How can a small helical protein grip a surface where leucine, isoleucine and methionine lie among polar and charged groups? It must cover the greasy side chains without stranding the polar ones away from water. Our target is a 3-hydroxyacyl-CoA dehydrogenase C-terminal domain-containing protein from Rhodobacterales. All structures and binding outcomes here are computed predictions, not measurements.

Target sequence: MTSTIIHDATARLLAVSHAEVEALLLEGSNPWELDEALEAGGMAQGPCAMQDQIGLDVIAAARTEPFLVADRMVAEGRLGRKVGVGWFRYPGGGGAVVDPLVEDLIREEAHFAGREWRELSADVIRARYFAAMDLASRDMPPEARAALGLPG

Starting minibinder, 85 residues: KVTKKELREKAKEIFKELKEKLDDEEAEFVLEFGEEIMEKSEKIFDKGDDDDEDDIKELAKLLIILKFLLTFLKGKKKKKKKKKK

Folding the sequences together gives this model.
Amino acid sequence: MTSTIIHDATARLLAVSHAEVEALLLEGSNPWELDEALEAGGMAQGPCAMQDQIGLDVIAAARTEPFLVADRMVAEGRLGRKVGVGWFRYPGGGGAVVDPLVEDLIREEAHFAGREWRELSADVIRARYFAAMDLASRDMPPEARAALGLPG
Amino acid sequence: KVTKKELREKAKEIFKELKEKLDDEEAEFVLEFGEEIMEKSEKIFDKGDDDDEDDIKELAKLLIILKFLLTFLKGKKKKKKKKKK
């Protein structure tokens, strides 16, 4: 069948998701505002929480290029749910809890990169992220779109 | 440092959860795709050293895809519950 095509399309889509999350955080967001904005836009789960379930170290291992914020999180030992902290905290193995230190780390990395960190509105977050995802998914074959529940 | 063994065990855990959450209509495609991902990962695990960087990168990509599939399935179930209410 065409499983290789679906695999490649899915990998590309997820790589675009990870890159857009990194960019939005550095420009003016944090994990809880980013995930909330995207969930309000229809996502079942925000990408920061999803990354915590995967493991930030696993995601880094799949990357070809380094990320500023995500690699800093790995370097700090904030690997995700499996260690109790990642983009969020998971006290007692429970649900995700906001960790304000993460925004401090993001703003510090933005500063080191010479970037001005300015809070983005939820509308801007949604417009940017979904436009990137829409563009990345346009070339998917029809069977890959159907398999992932995507329109068209 | 991420290892092939660690990724294999994580993938098995995610795939087990995925199988537990399938319903009849969704199960055929999701199970087939998930099984192909697992078969591909086992072939990679059976070859090379546990710290082979190219193998780790490929396994990590497969695990990420598998987790995405599980997350997508959870989202469809939430939408079904909302429609019933």

Each variant makes one edit to the parent sequence, the best binder so far.

Problem: Leu62, in the binder's third helix, rests against target His7. What does valine in place of Leu62 do?

Solution: The variant scores far below the parent sequence and has no reliable bound arrangement. Valine's shorter reach or poorer fit to a helix may be responsible.

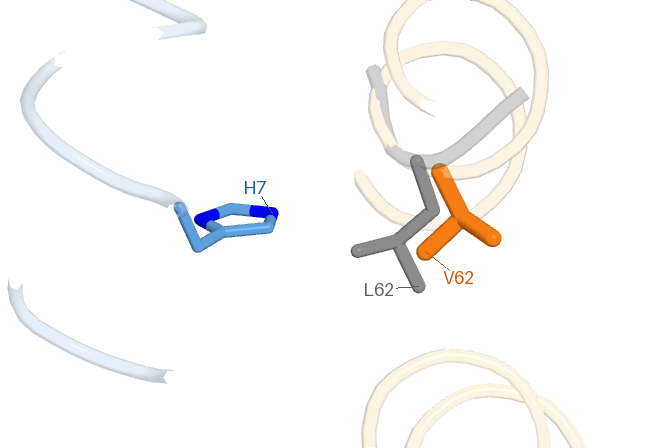
Valine (orange) in place of Leu62 (gray), with target His7 (blue). The close-ups each come from a single predicted structure, whose polar contacts are dashed; the discussion ignores those that don't recur across predictions.

Problem: Binder Val2, in a loop, touches target Asp57. How does tryptophan in place of Val2 fare?

Solution: It is predicted to be very harmful, and the binder cannot be placed with confidence. The double ring may be too bulky here.

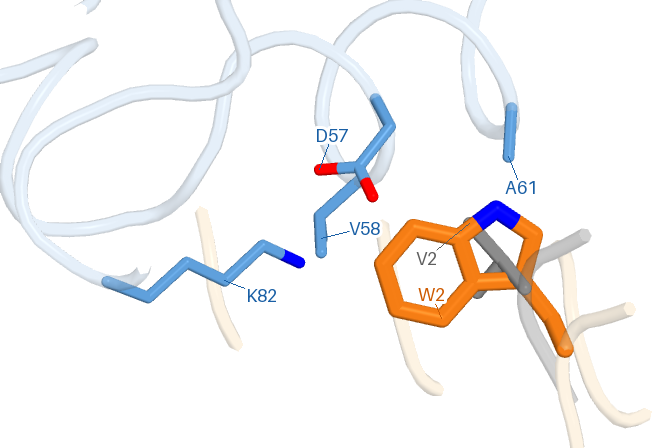
Tryptophan in place of Val2, with target Asp57, Val58, Ala61 and Lys82.

Problem: Phe33, in the binder's second helix, covers target Ile6 and His7. What about threonine in place of Phe33?

Solution: This variant is inferior by the score. Threonine meets target Ser3 instead, probably a poor exchange for the ring's broad nonpolar contact.

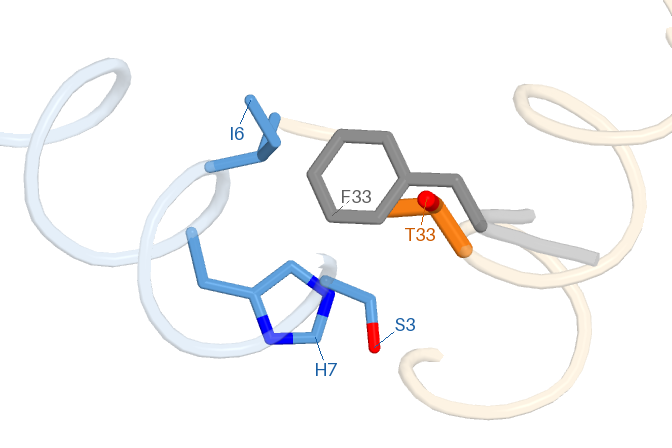
Threonine in place of Phe33, with target Ser3, Ile6 and His7.

Problem: On the same helix, Phe29 lies against target Ile6 and Ala147. What follows from isoleucine in place of Phe29?

Solution: The variant scores above the parent sequence and replaces it. Isoleucine only grazes those residues, but other contacts appear, including a hydrogen bond from binder Lys67 to target Gln45, while a few vanish. Perhaps the smaller side chain lets the binder settle differently.

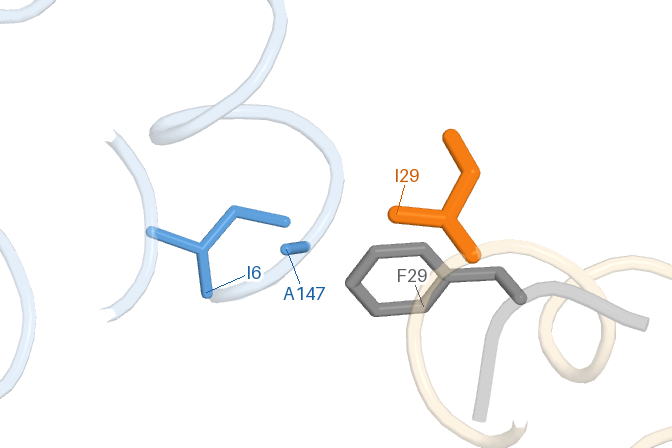
Isoleucine in place of Phe29, with target Ile6 and Ala147.

Problem: Binder Val2 now touches target Asp57 and Val58. What do you expect from lysine in place of Val2?

Solution: A much weaker binder is predicted, with no dependable docking. Despite the nearby negative charge, this position may need an aliphatic group against target Val58.

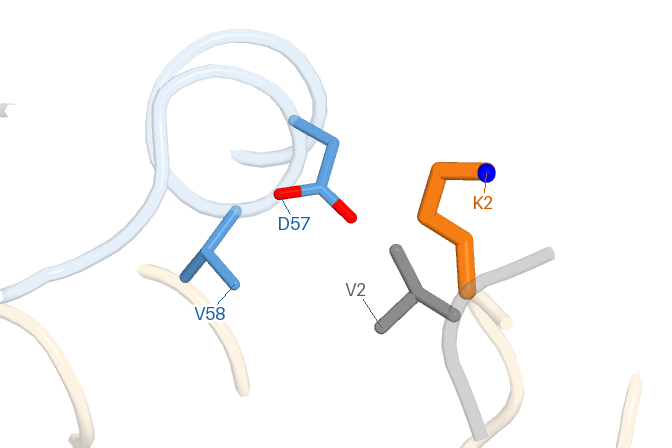
Lysine in place of Val2, with target Asp57 and Val58.

Problem: Phe68, in the binder's third helix, contacts target Leu13, Leu14, Ser17, Met50 and Met133. How does leucine in place of Phe68 compare?

Solution: It scores far below the parent sequence. The binder shifts, and leucine retains only target Leu14 and Met50, suggesting that this wide hydrophobic patch needs the larger ring.

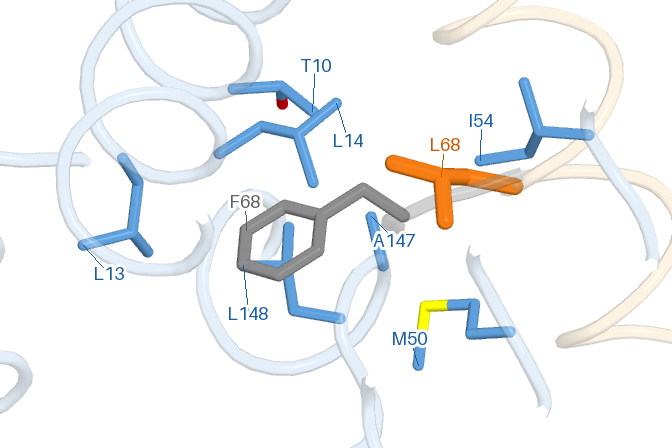
Leucine in place of Phe68, with target residues including Leu13, Leu14 and Met50.

Problem: Ala60, on that helix, meets target Ala62. What happens with lysine in place of Ala60?

Solution: The edit is predicted to be very harmful, and no trustworthy complex emerges. A long, charged side chain probably lacks room here.

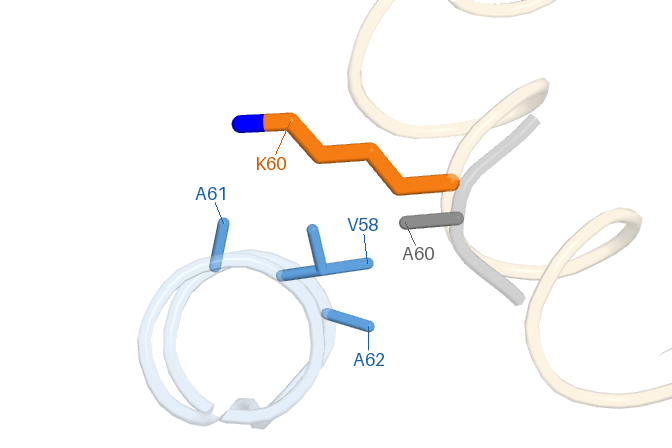
Lysine in place of Ala60, with target Val58, Ala61 and Ala62.

Problem: Binder Ile65, also in the third helix, sits against target His7, Thr10 and Ala11. What about valine in place of Ile65?

Solution: The variant is far inferior by the score. Valine keeps those partners, but the binder moves and its Lys67 loses the bond to target Gln45. Isoleucine's extra carbon may help set the spacing between helices.

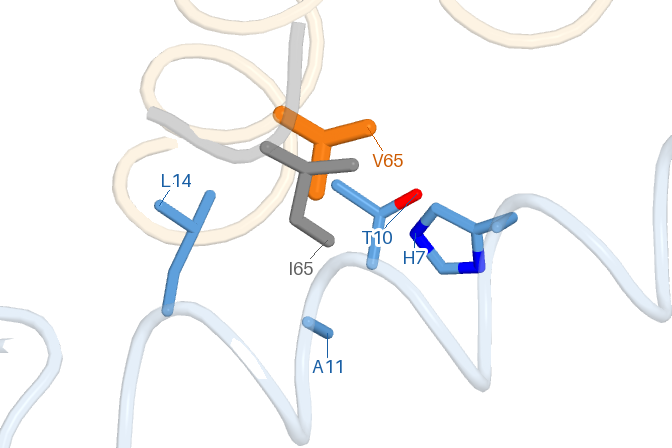
Valine in place of Ile65, with target His7, Thr10, Ala11 and Leu14.

Problem: Binder Phe33 now spans target Ser3, Ile6 and His7. How does valine in place of Phe33 fare?

Solution: It is expected to give a weaker binder. Valine reaches only target Ile6; like threonine, it seems too small to stand in for the ring.

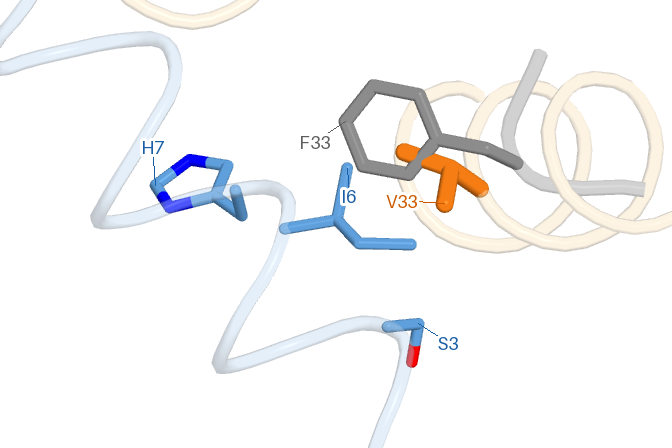
Valine in place of Phe33, with target Ser3, Ile6 and His7.

Problem: Ile64, in the binder's third helix, nestles among target Leu14, Ile54 and Ile59. What does valine in place of Ile64 do?

Solution: The edit is predicted to be helpful and is carried forward. Valine keeps the same partners, while binder Lys57 trades contact with target Ala62 for a hydrogen bond to the backbone of target Arg63. Less bulk may let the helix seat more comfortably.

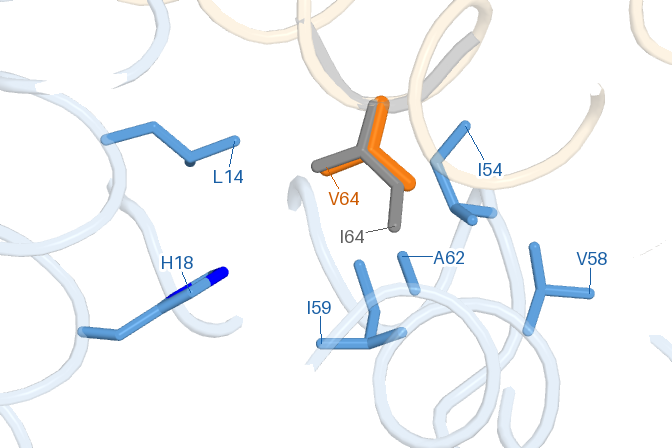
Valine in place of Ile64, with target residues including Leu14, Ile54 and Ile59.

Problem: Next door, binder Leu63 only brushes target Ile54. What follows from tyrosine in place of Leu63?

Solution: The variant scores far below the parent sequence. Tyrosine engages target Ile54 and Val58, but binder Lys10 loses its contact with Ile54 and its hydrogen bond to the backbone of target Gln53. The ring may displace that lysine.

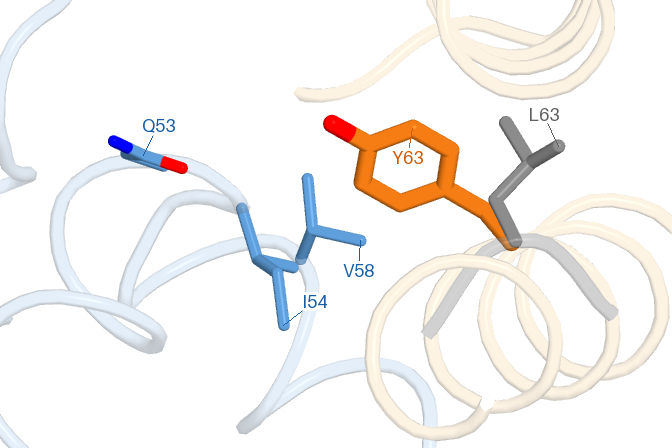
Tyrosine in place of Leu63, with target Gln53, Ile54 and Val58.

Problem: Binder Ala60 now touches target Ala61 and Ala62. How about isoleucine in place of Ala60?

Solution: A much weaker binder is expected, and its placement is uncertain. Since lysine fares similarly, size is the likelier obstacle than charge.

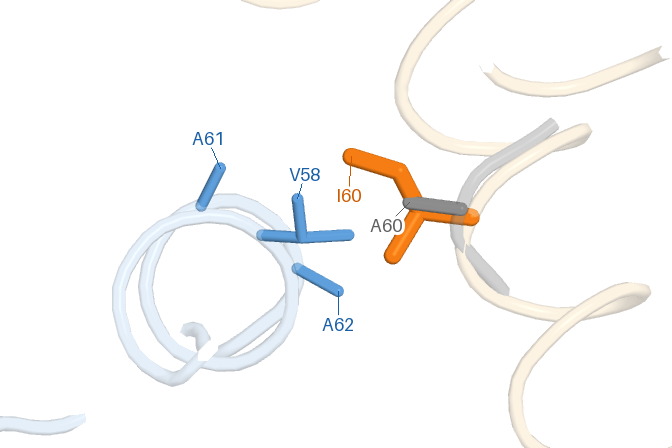
Isoleucine in place of Ala60, with target Val58, Ala61 and Ala62.

Problem: Thr71, in the binder's third helix, touches target Met50 and shares a backbone hydrogen bond with target Ala44. What does asparagine in place of Thr71 bring?

Solution: It is predicted to be harmful. Asparagine still touches target Met50 and bonds to the backbone of target Gln45, but that bond may not repay the cost of taking an amide out of water.

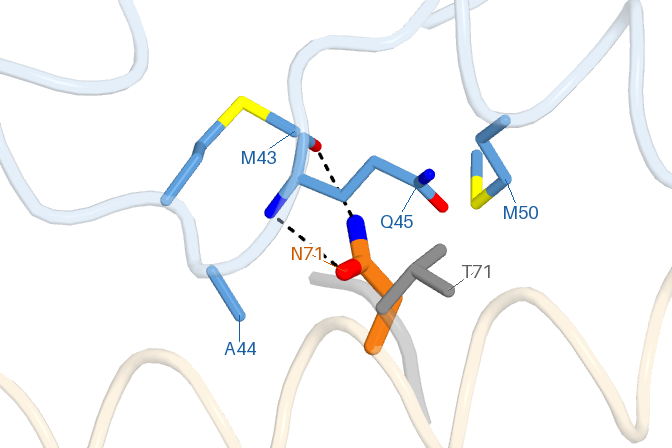
Asparagine in place of Thr71, with target Met43, Ala44, Gln45 and Met50.

Problem: Binder Val2 still lies against target Asp57 and Val58. What about leucine in place of Val2?

Solution: Superior by the score, this variant becomes the parent sequence. Leucine keeps both partners, and binder Ala60 gains contact with target Val58. It plausibly adds nonpolar reach without tryptophan's bulk or lysine's charge.

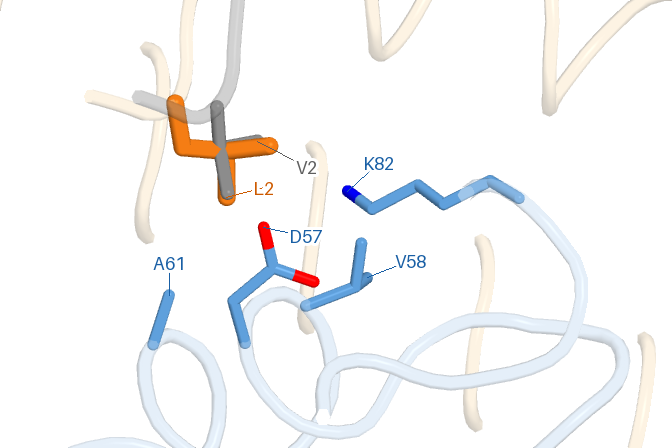
Leucine in place of Val2, with target Asp57, Val58, Ala61 and Lys82.

Problem: Lys40, in the binder's second helix, has no lasting contact with the target. How does glutamine in place of Lys40 fare?

Solution: It scores far below the parent sequence. Glutamine finds no steady partner either, and although binder Lys10 loses target Ile54, the contacts do not explain so large a drop.

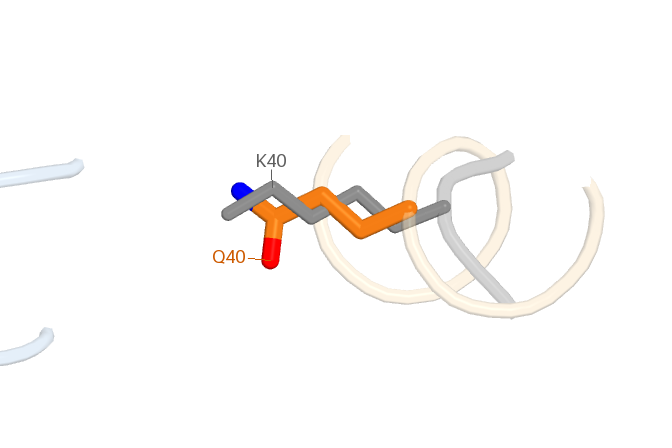
Glutamine in place of Lys40, with no target residue near enough to draw.

Problem: With Leu2 in the parent sequence, binder Thr71 touches just target Met50. What does asparagine in place of Thr71 do now?

Solution: Again it is inferior by the score. The bond to the backbone of target Gln45 returns, while binder Phe68 loses target Met50. The amide apparently suits this spot less than threonine does.

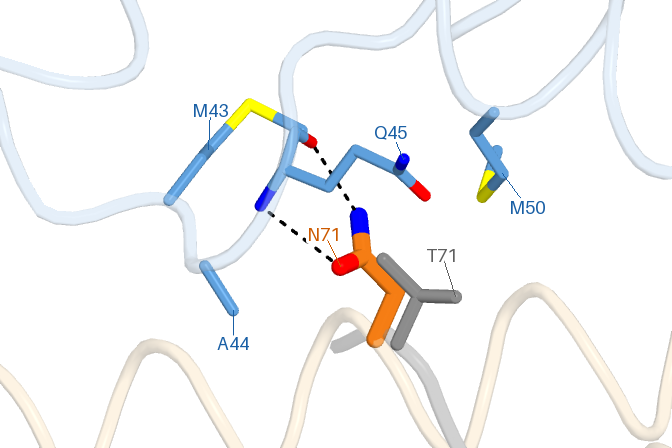
Asparagine in place of Thr71, with target Met43, Ala44, Gln45 and Met50.

Problem: Lys61, in the binder's third helix, leans on target Ala62. What happens with isoleucine in place of Lys61?

Solution: The edit is predicted to be very harmful. Isoleucine keeps that contact, but binder Lys57 loses its hydrogen bonds to the backbone of target Ala61 and Arg63. A branched side chain may disturb their geometry.

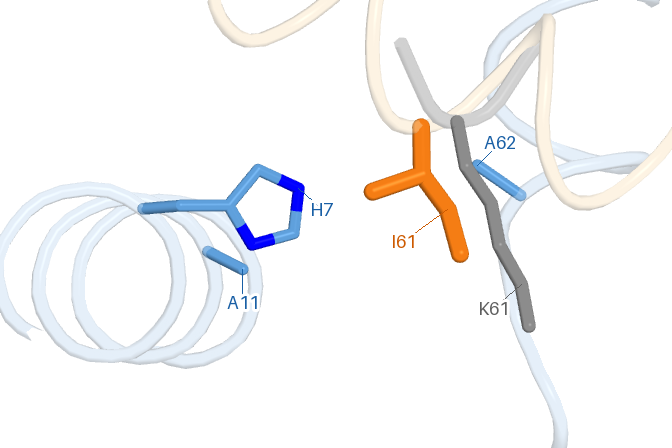
Isoleucine in place of Lys61, with target His7, Ala11 and Ala62.

Problem: Leu66, on the same helix, has no regular partner on the target. What about isoleucine in place of Leu66?

Solution: It is predicted to be harmless but no help, and is not kept. Isoleucine also stays off the target, probably why little changes.

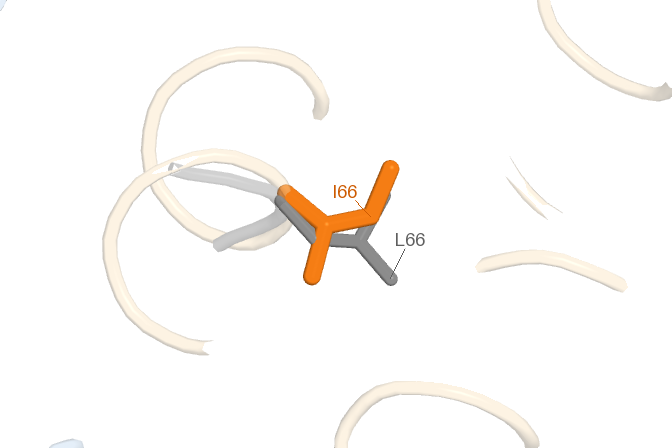
Isoleucine in place of Leu66, with no target residue near enough to draw.

Problem: Val30, in the binder's second helix, skims target Ala147. What does isoleucine in place of Val30 do?

Solution: The variant scores about level with the parent sequence, which stays. The contact remains glancing, so the added carbon presumably buries little.

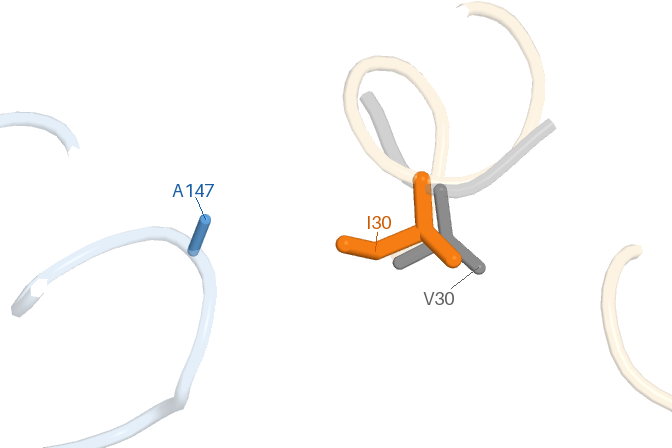
Isoleucine in place of Val30, with target Ala147.

The best design carries leucine in place of Val2, isoleucine in place of Phe29 and valine in place of Ile64. It scores far above the start, and its interface is predicted with confidence.

Final sequence: KLTKKELREKAKEIFKELKEKLDDEEAEIVLEFGEEIMEKSEKIFDKGDDDDEDDIKELAKLLVILKFLLTFLKGKKKKKKKKKK

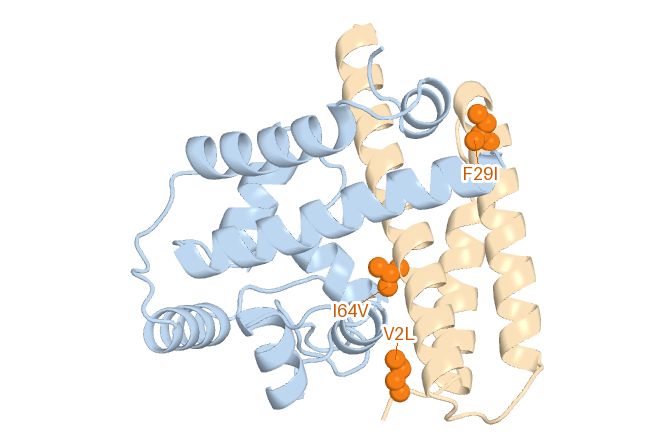
The final complex, with the target pale blue, the binder pale orange and the edited side chains as orange spheres.

So what does this target want? The predictions favor a closely fitted hydrophobic face on the binder's third helix: a tiny Ala60 against target Val58, Ala61 and Ala62; a compact Val64 among target Leu14, Ile54 and Ile59; a full-length Ile65 against target His7, Thr10 and Ala11; and an aromatic Phe68 over target Leu13, Leu14 and Met50. Alongside, they favor the ring of binder Phe33 over target Ile6 and His7, and medium aliphatic side chains at binder positions 2 and 29.

They also favor keeping binder Lys40, Lys61, Leu62 and Thr71, and probably the hydrogen bonds from binder Lys10 and Lys57 to the target backbone. They disfavor bulk at binder position 60, tyrosine at 63, tryptophan or lysine at 2, and smaller side chains at 33, 65 and 68.